# Mutating a helical minibinder against a DUF6892 protein

The target is a DUF6892 domain-containing protein from the Terrabacteria group, and the sequence used here may cover just one domain. The site combines helices and loops rich in acidic residues with strands bearing aromatic, small and charged side chains.

Target sequence: MYDESNTTEEPIEFADFNAKLLVLDVLCYDLDVLEPYDGEDDEDQRDEDLDVEGQDDRARQYYDDLDLLPSHLSLVTELTVDTDLEVLQDVHPGWDGSDDRYDPQNWDDVLDLPALTTVYAAAPLPAHVIERLSAKGVEVRSA

The starting minibinder, 70 residues long: SEEEIEEALIEFIENVIRLLEELLEEIREVFKNGASYESLRRIKKAAKKVFRNIKKEYYYFLFAVKQAQQ

Modelled complex:
Amino acid sequence: MYDESNTTEEPIEFADFNAKLLVLDVLCYDLDVLEPYDGEDDEDQRDEDLDVEGQDDRARQYYDDLDLLPSHLSLVTELTVDTDLEVLQDVHPGWDGSDDRYDPQNWDDVLDLPALTTVYAAAPLPAHVIERLSAKGVEVRSA
Amino acid sequence: SEEEIEEALIEFIENVIRLLEELLEEIREVFKNGASYESLRRIKKAAKKVFRNIKKEYYYFLFAVKQAQQ
């Protein structure tokens, strides 16, 4: 009954990369079950590798390539929606949060998270997302 | 009520103090074995985690105040 060692999991593909980042922030920085991008060992090289807008393409590729398994997703009970998430600092060092470029456009995969109970909205959520979360029994906590 | 808001504020402050005491203890443990590059990286990671948890406590406080006002 509790022996799942013989089960092979297939990665779940997220339709929206920004939604994937919200989940990766929890898995990498709250739960420590996945390794976050490590740019610290080469700070001088990192500044030279940023694109013209200040984004780190290596960090974006790392997170895009990182597999999210159903067993990872089942651990996520809370999400935080904010402009200063650690994964956003990895992908876009120095982004000041003044625009909506990291707002998810498709929340379906977040809404499908099987253990999600709470979303902390430190940044505004679209009203239809709040309605869909509430309909699934997810509490939205905002300031 | 004002009493519920006061309770929420006190709980927030108590939780922040507890988190900062945990960070201080980690700093003390790291320096018991001597300062090194690895010690500084460990402290940096511990500090990031504590400040992240303080941010979550702040959101809990804001939510509690909002509930108390209704």

All structures and binding effects described here are computed predictions, not laboratory measurements. Each variant is built on and compared with the template, meaning the best design so far.

## Tyr58Trp

Binder Tyr58, in helix 2, has no lasting contact with the target. What does a larger ring do?

Prediction: The variant comes out level with the template. Trp58 finds no steady partner either, although a few contacts shift elsewhere.

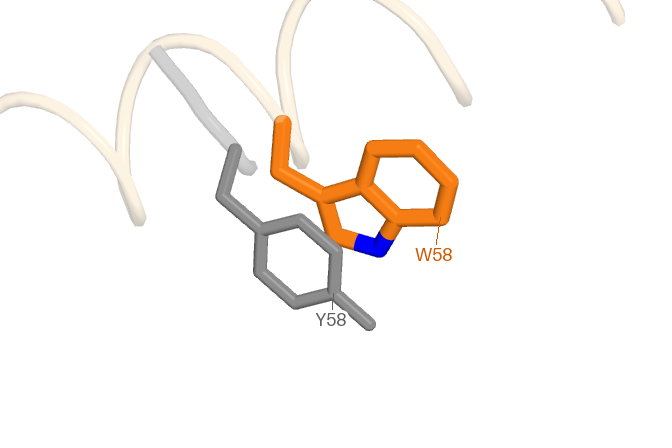
Tyr58Trp, with the old side chain gray and the new one orange; target residues, blue in other close-ups, are too distant to appear. Dashes in these pictures mark polar contacts in a single prediction; the text follows the consensus of the predictions, so the two can differ.

## Arg41Lys/Lys44Tyr

Binder Arg41 and Lys44 both form salt bridges with target Glu40. Does replacing them matter?

Prediction: Little changes. Neither new residue keeps hold of the target, which suggests that these bridges contribute little.

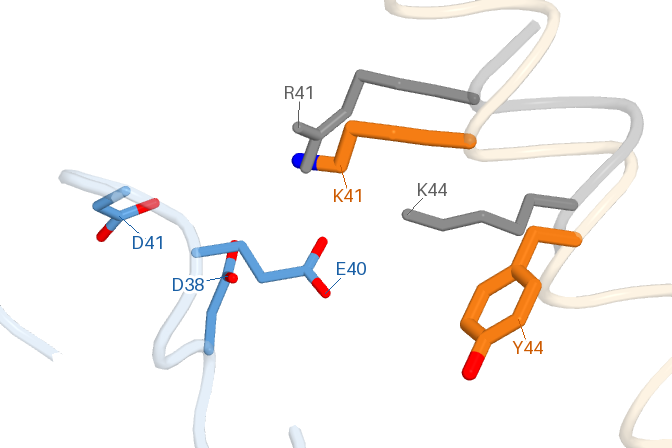
Arg41Lys/Lys44Tyr beside target Asp38, Glu40 and Asp41.

## Arg41Lys

What if only binder Arg41, paired with target Glu40, becomes lysine?

Prediction: It is roughly a tie. Lys41 keeps the positive charge but only grazes Glu40.

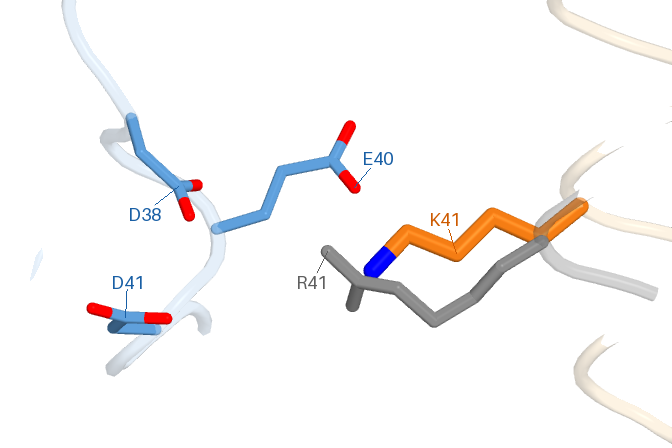
Arg41Lys near target Asp38, Glu40 and Asp41.

## Tyr59Ile

Binder Tyr59 hydrogen-bonds to target Asp82 and rests against target Tyr120 and Ala122. How does isoleucine, with neither ring nor hydroxyl, compare?

Prediction: It comes out far ahead and becomes the template. Ile59 loses the hydrogen bond but keeps both packing partners. Among other shifts, binder Lys56 gains contacts with target Glu78 and Tyr120, and binder Lys45 pairs with target Asp32. A compact hydrophobic side chain probably lets the helix settle better against the strands.

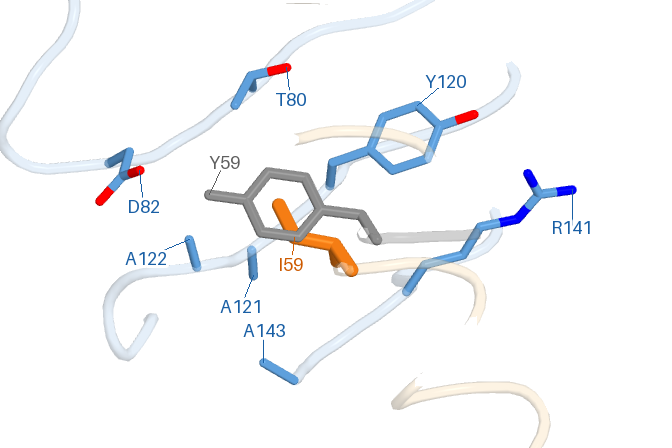
Tyr59Ile among target Asp82, Tyr120, Ala122 and Ala143.

## Arg52Val/Lys56Leu

Binder Arg52 bridges to target Asp25, Asp30 and Glu86 and leans on target Tyr29. Binder Lys56 pairs with target Asp30 and Glu78 and touches target Tyr120. What happens when both turn hydrophobic?

Prediction: The variant falls far behind, and the binder cannot be placed reliably on the target. The likely cause is the loss of positive charge facing an acidic cluster, though the two mutations are not separated here.

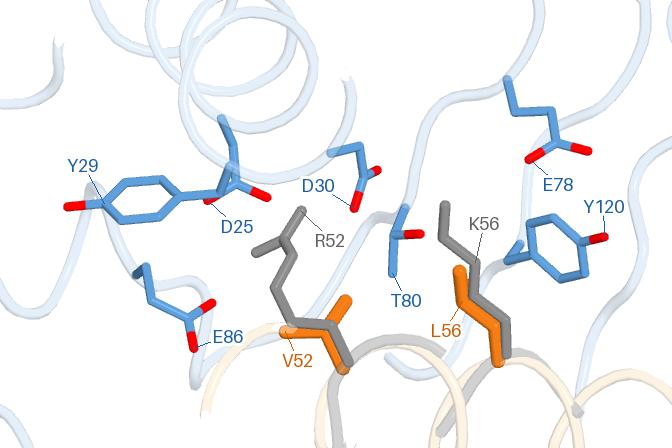
Arg52Val/Lys56Leu laid onto the template's pose, with target Asp25, Asp30, Glu78 and Glu86.

## Lys66Ile

Binder Lys66 hydrogen-bonds to the backbone of target Ala143. How does isoleucine fare there?

Prediction: It comes out behind. Ile66 lies against Ala143, but this nonpolar contact apparently does not make up for the hydrogen bond.

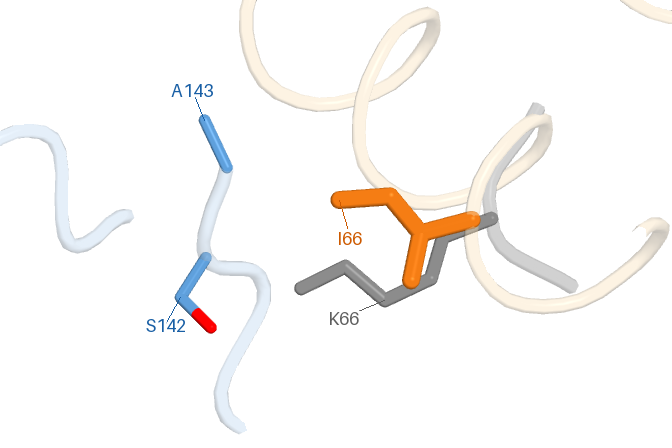
Lys66Ile next to target Ser142 and Ala143.

## Arg52Asn

Binder Arg52 engages target Asp25, Tyr29, Asp30 and Glu86. Can a short, neutral, polar residue take its place?

Prediction: Asparagine lands far behind. It still touches Tyr29 and hydrogen-bonds to Asp30, but the position's salt bridges vanish, along with some made by binder Lys45, Lys55 and Lys56. New contacts from binder Lys48 do not compensate. The acidic cluster seems to call for arginine's charge and reach.

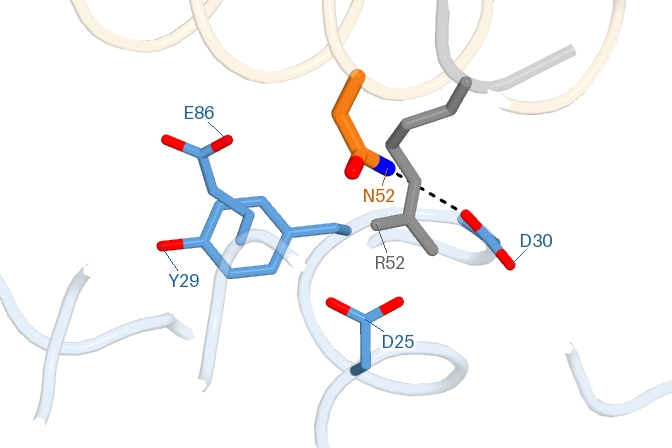
Arg52Asn facing target Asp25, Tyr29, Asp30 and Glu86.

## Lys49Arg/Lys66Ile

Binder Lys49 pairs with target Asp32, while binder Lys66 bonds to the backbone of target Ala143. What comes of changing both?

Prediction: The pair finishes behind the template. Arg49 has no steady partner, and Ile66 again rests on Ala143. Lys66Ile alone gives a similar setback, so it may explain this one.

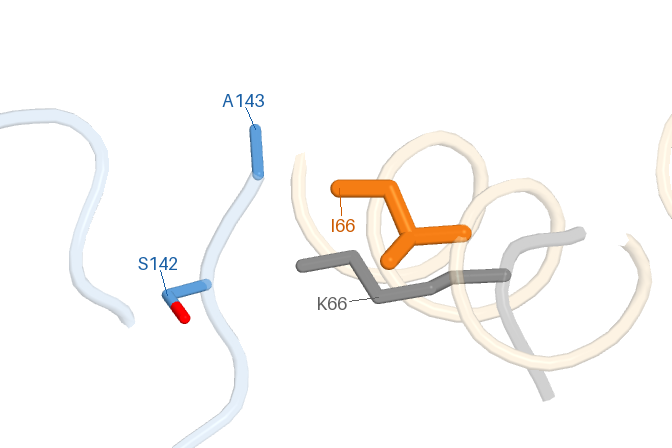
The Lys66Ile mutation of this pair, with target Ser142 and Ala143.

## Lys48His/Phe63Gln

Binder Lys48 only brushes target Glu86, and binder Phe63 lies against target Arg141. How do histidine and glutamine do?

Prediction: They come out far behind, with no dependable bound arrangement. Losing the ring against Arg141 is a plausible reason, but either mutation could contribute.

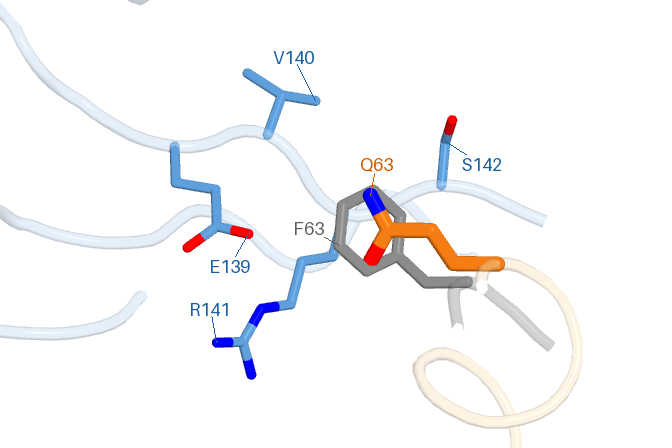
Phe63Gln beside target Glu139, Val140, Arg141 and Ser142.

## Phe63Glu

Binder Phe63 sits on the positively charged target Arg141. What about a negative side chain instead?

Prediction: This variant trails far behind, and its position on the target is uncertain. Glutamate could in principle pair with arginine, but it gives up a broad packing surface and may be repelled by nearby target Glu139.

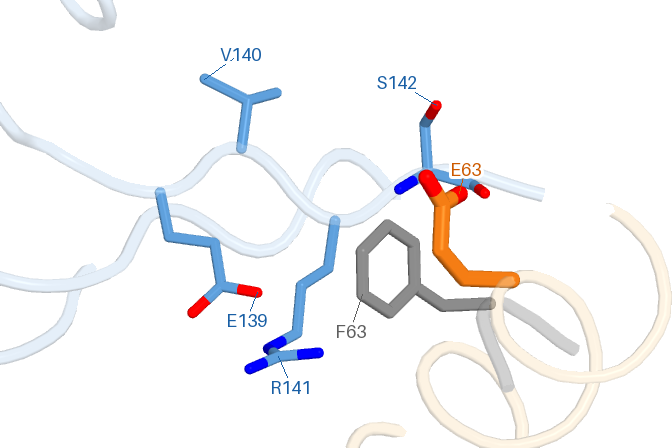
Phe63Glu with target Glu139, Val140, Arg141 and Ser142.

## Arg41Lys/Leu62Ile

In the current template, binder Arg41 has no steady target partner, and binder Leu62 touches target Ala143. Do two conservative swaps register?

Prediction: The variant comes out ahead, and both mutations join the template. Lys41 stays unengaged, Ile62 keeps the Ala143 contact, and binder Ile59 now reaches Ala143 too. Arg41Lys alone is neutral in the starting design, which points to a better fit from Ile62, although that mutation is not tested by itself.

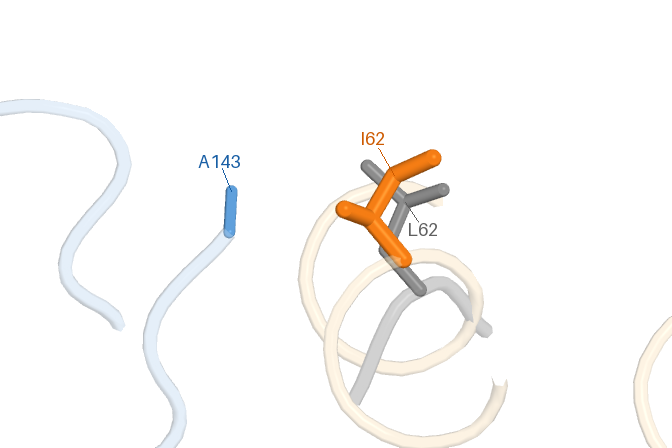
Leu62Ile next to target Ala143.

## Glu22Asp

Binder Glu22, in helix 1, makes no sustained target contact. Does shortening it have an effect?

Prediction: The two designs come out about even. Asp22 keeps the charge and likewise stays out of the interface.

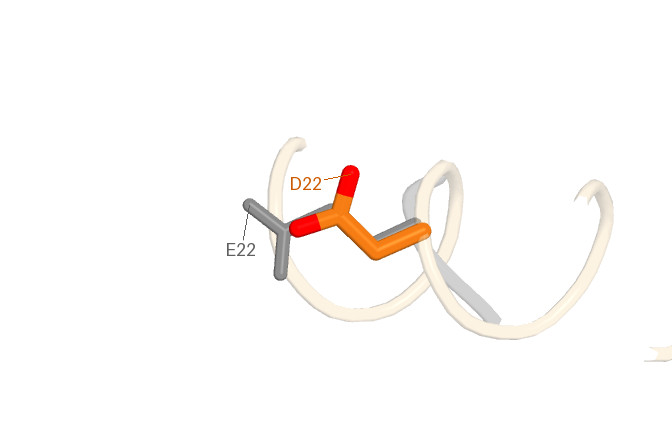
Glu22Asp, with no target residue near enough to draw.

## Lys48Thr

Binder Lys48 makes only glancing contact with target Glu86. What does a small, uncharged threonine do?

Prediction: Threonine moves ahead and is carried forward. Both Thr48 and binder Arg52 now nestle against Glu86. At this spot, a close fit seems to be worth more than a loosely held charge.

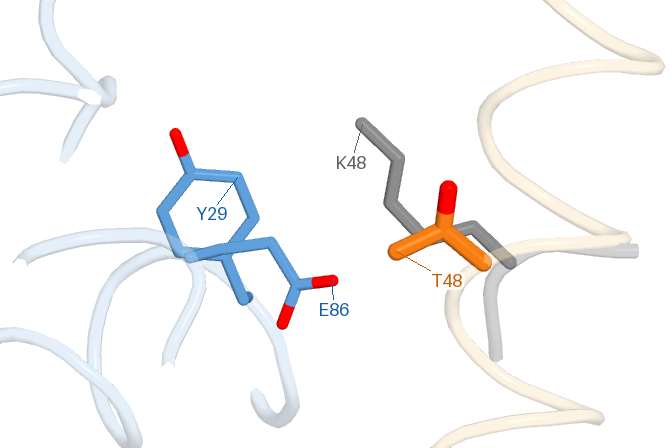
Lys48Thr near target Tyr29 and Glu86.

## Leu23Asn/Phe63Ser

Binder Leu23, in helix 1, has no regular target contact, while binder Phe63 rests on target Arg141. What if both become small and polar?

Prediction: The variant drops behind. Asn23 stays off the target, while Ser63 touches Arg141, as binder Ile59 now does. Serine probably offers less packing surface than the ring, and Asn23 might also disturb the binder's own fold.

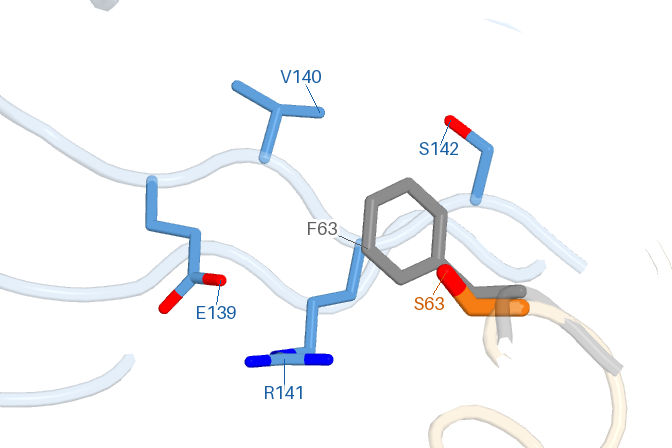
Phe63Ser alongside target Glu139, Val140, Arg141 and Ser142.

## Tyr58Trp on the current template

Binder Tyr58 still lacks a target partner, but it now neighbors Ile59. How does tryptophan do in this setting?

Prediction: It comes out level again, and Trp58 forms no lasting target contact.

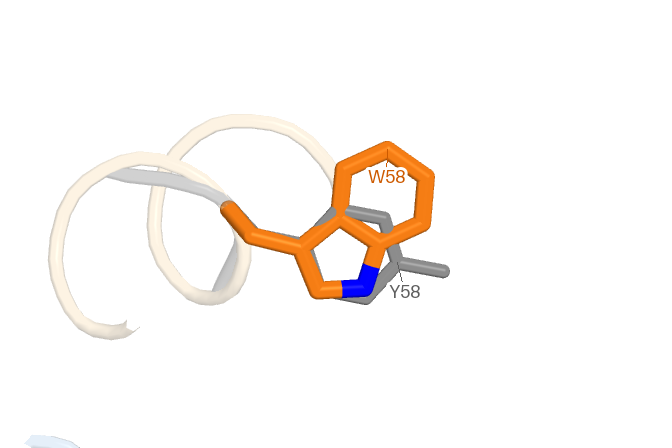
Tyr58Trp, with no target residue close enough to show.

## Lys56Tyr

Binder Lys56 bridges target Asp30 and Glu78 while lying along target Tyr120. Does an aromatic ring suit this position?

Prediction: Tyrosine ends up far behind, leaving no trustworthy placement of the binder. As with the earlier variant containing Leu56, the likely problem is removing the positive charge between two carboxylates.

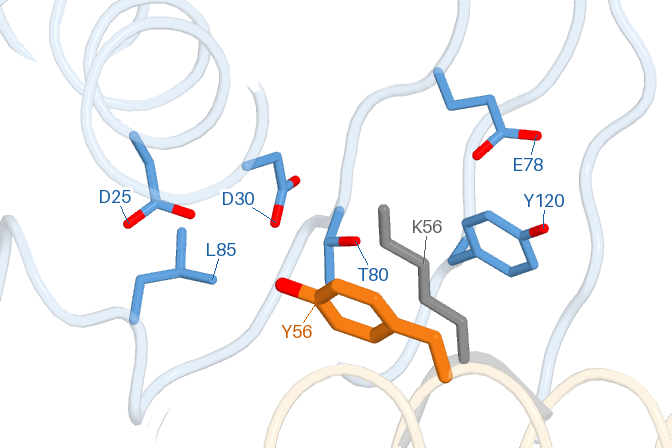
Lys56Tyr amid target Asp25, Asp30, Glu78 and Tyr120.

## Tyr60Arg

Binder Tyr60 leans against target Arg141. What follows from adding a positive charge here?

Prediction: The variant comes out behind. Arg60 still contacts Arg141, and binder Ile59 joins in, but two like charges now sit close together and probably repel. Even on an acidic target, local charge matters.

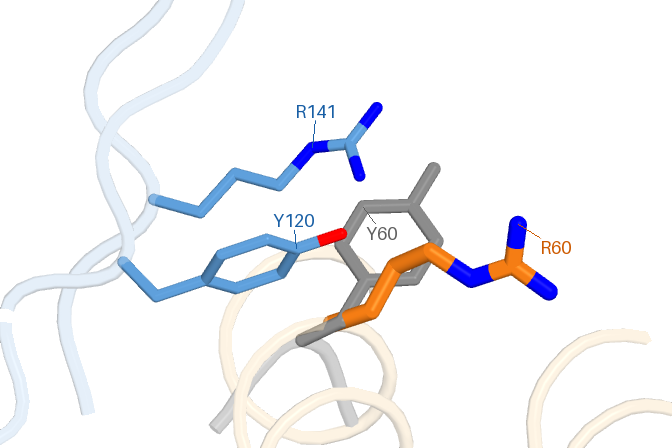
Tyr60Arg with target Tyr120 and Arg141.

## Lys49His

Binder Lys49 forms a salt bridge with target Asp32. How does a mostly neutral histidine compare?

Prediction: Neither design pulls ahead. His49 loses the bridge and merely skims target Tyr29 and Asp30. The bridge appears dispensable, perhaps because binder Lys45 also pairs with Asp32.

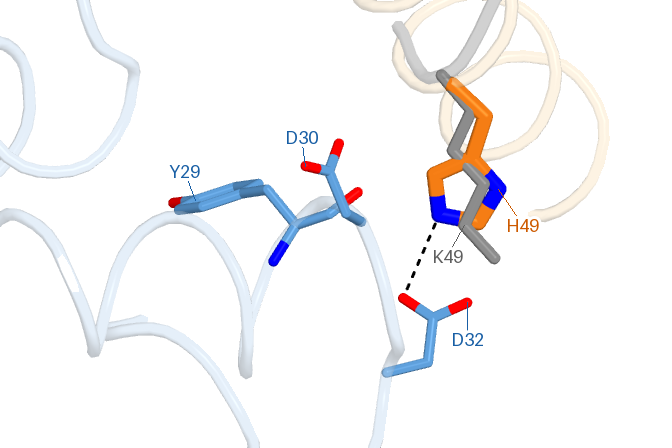
Lys49His near target Tyr29, Asp30 and Asp32.

## Phe31Leu/Ile59Phe

Binder Phe31, in helix 1, has no stable target contact, and binder Ile59 sits against target Tyr120, Ala122 and Ala143. What happens when the first loses a ring and the second gains one?

Prediction: The pair comes out far behind. Leu31 stays off the target. Phe59 adds contacts with target Ala121 and Ser142, and binder Lys41 pairs with target Asp38. However, binder Arg52 loses its hydrogen bond to the backbone of target Asp25 and its packing against target Glu86. A bulky ring at 59 may displace the helix, consistent with isoleucine beating tyrosine, though Phe31Leu could share the blame.

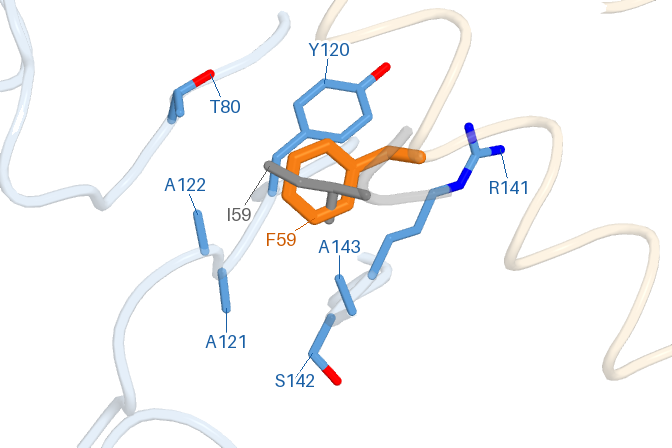
Ile59Phe among target Tyr120, Ala121, Ala122, Ser142 and Ala143.

## The final design: Arg41Lys/Lys48Thr/Tyr59Ile/Leu62Ile

The best design overall comes out far ahead of the start in the prediction, with a confidently modelled interface along helix 2.

Final sequence: SEEEIEEALIEFIENVIRLLEELLEEIREVFKNGASYESLKRIKKAATKVFRNIKKEYIYFIFAVKQAQQ

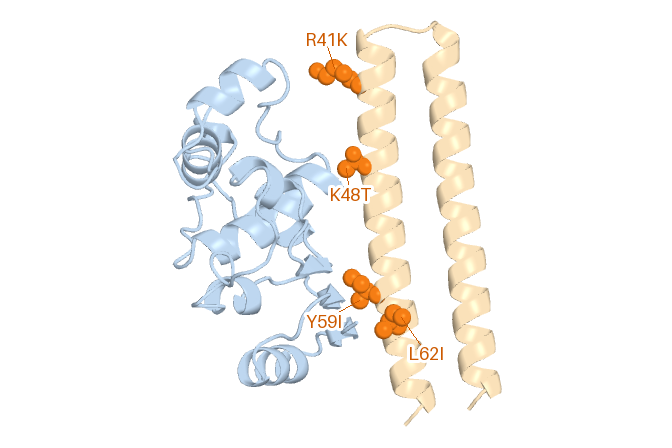
The final complex, with the target pale blue, the binder pale orange and the side chains that differ from the start as orange spheres.

## What this target wants

The predictions favor long, positive side chains facing the acidic cluster: binder Arg52 against target Asp25, Asp30 and Glu86, and binder Lys56 between target Asp30 and Glu78. Binder Lys45 and Lys55 add salt bridges, though neither is tested by mutation, and a small threonine suits position 48.

Toward the strands, they favor compact, branched hydrophobic residues at binder position 59 and probably 62. They also favor aromatic rings at 60 and 63 against target Arg141, and a lysine at 66 that hydrogen-bonds to the target's backbone.

The changes to avoid, according to the predictions, are neutral residues at binder positions 52 or 56, a bulky ring at 59, a positive charge at 60, a polar or acidic residue at 63, and a nonpolar one at 66. Positions 22, 41, 44, 49 and 58 appear tolerant of the mutations tried.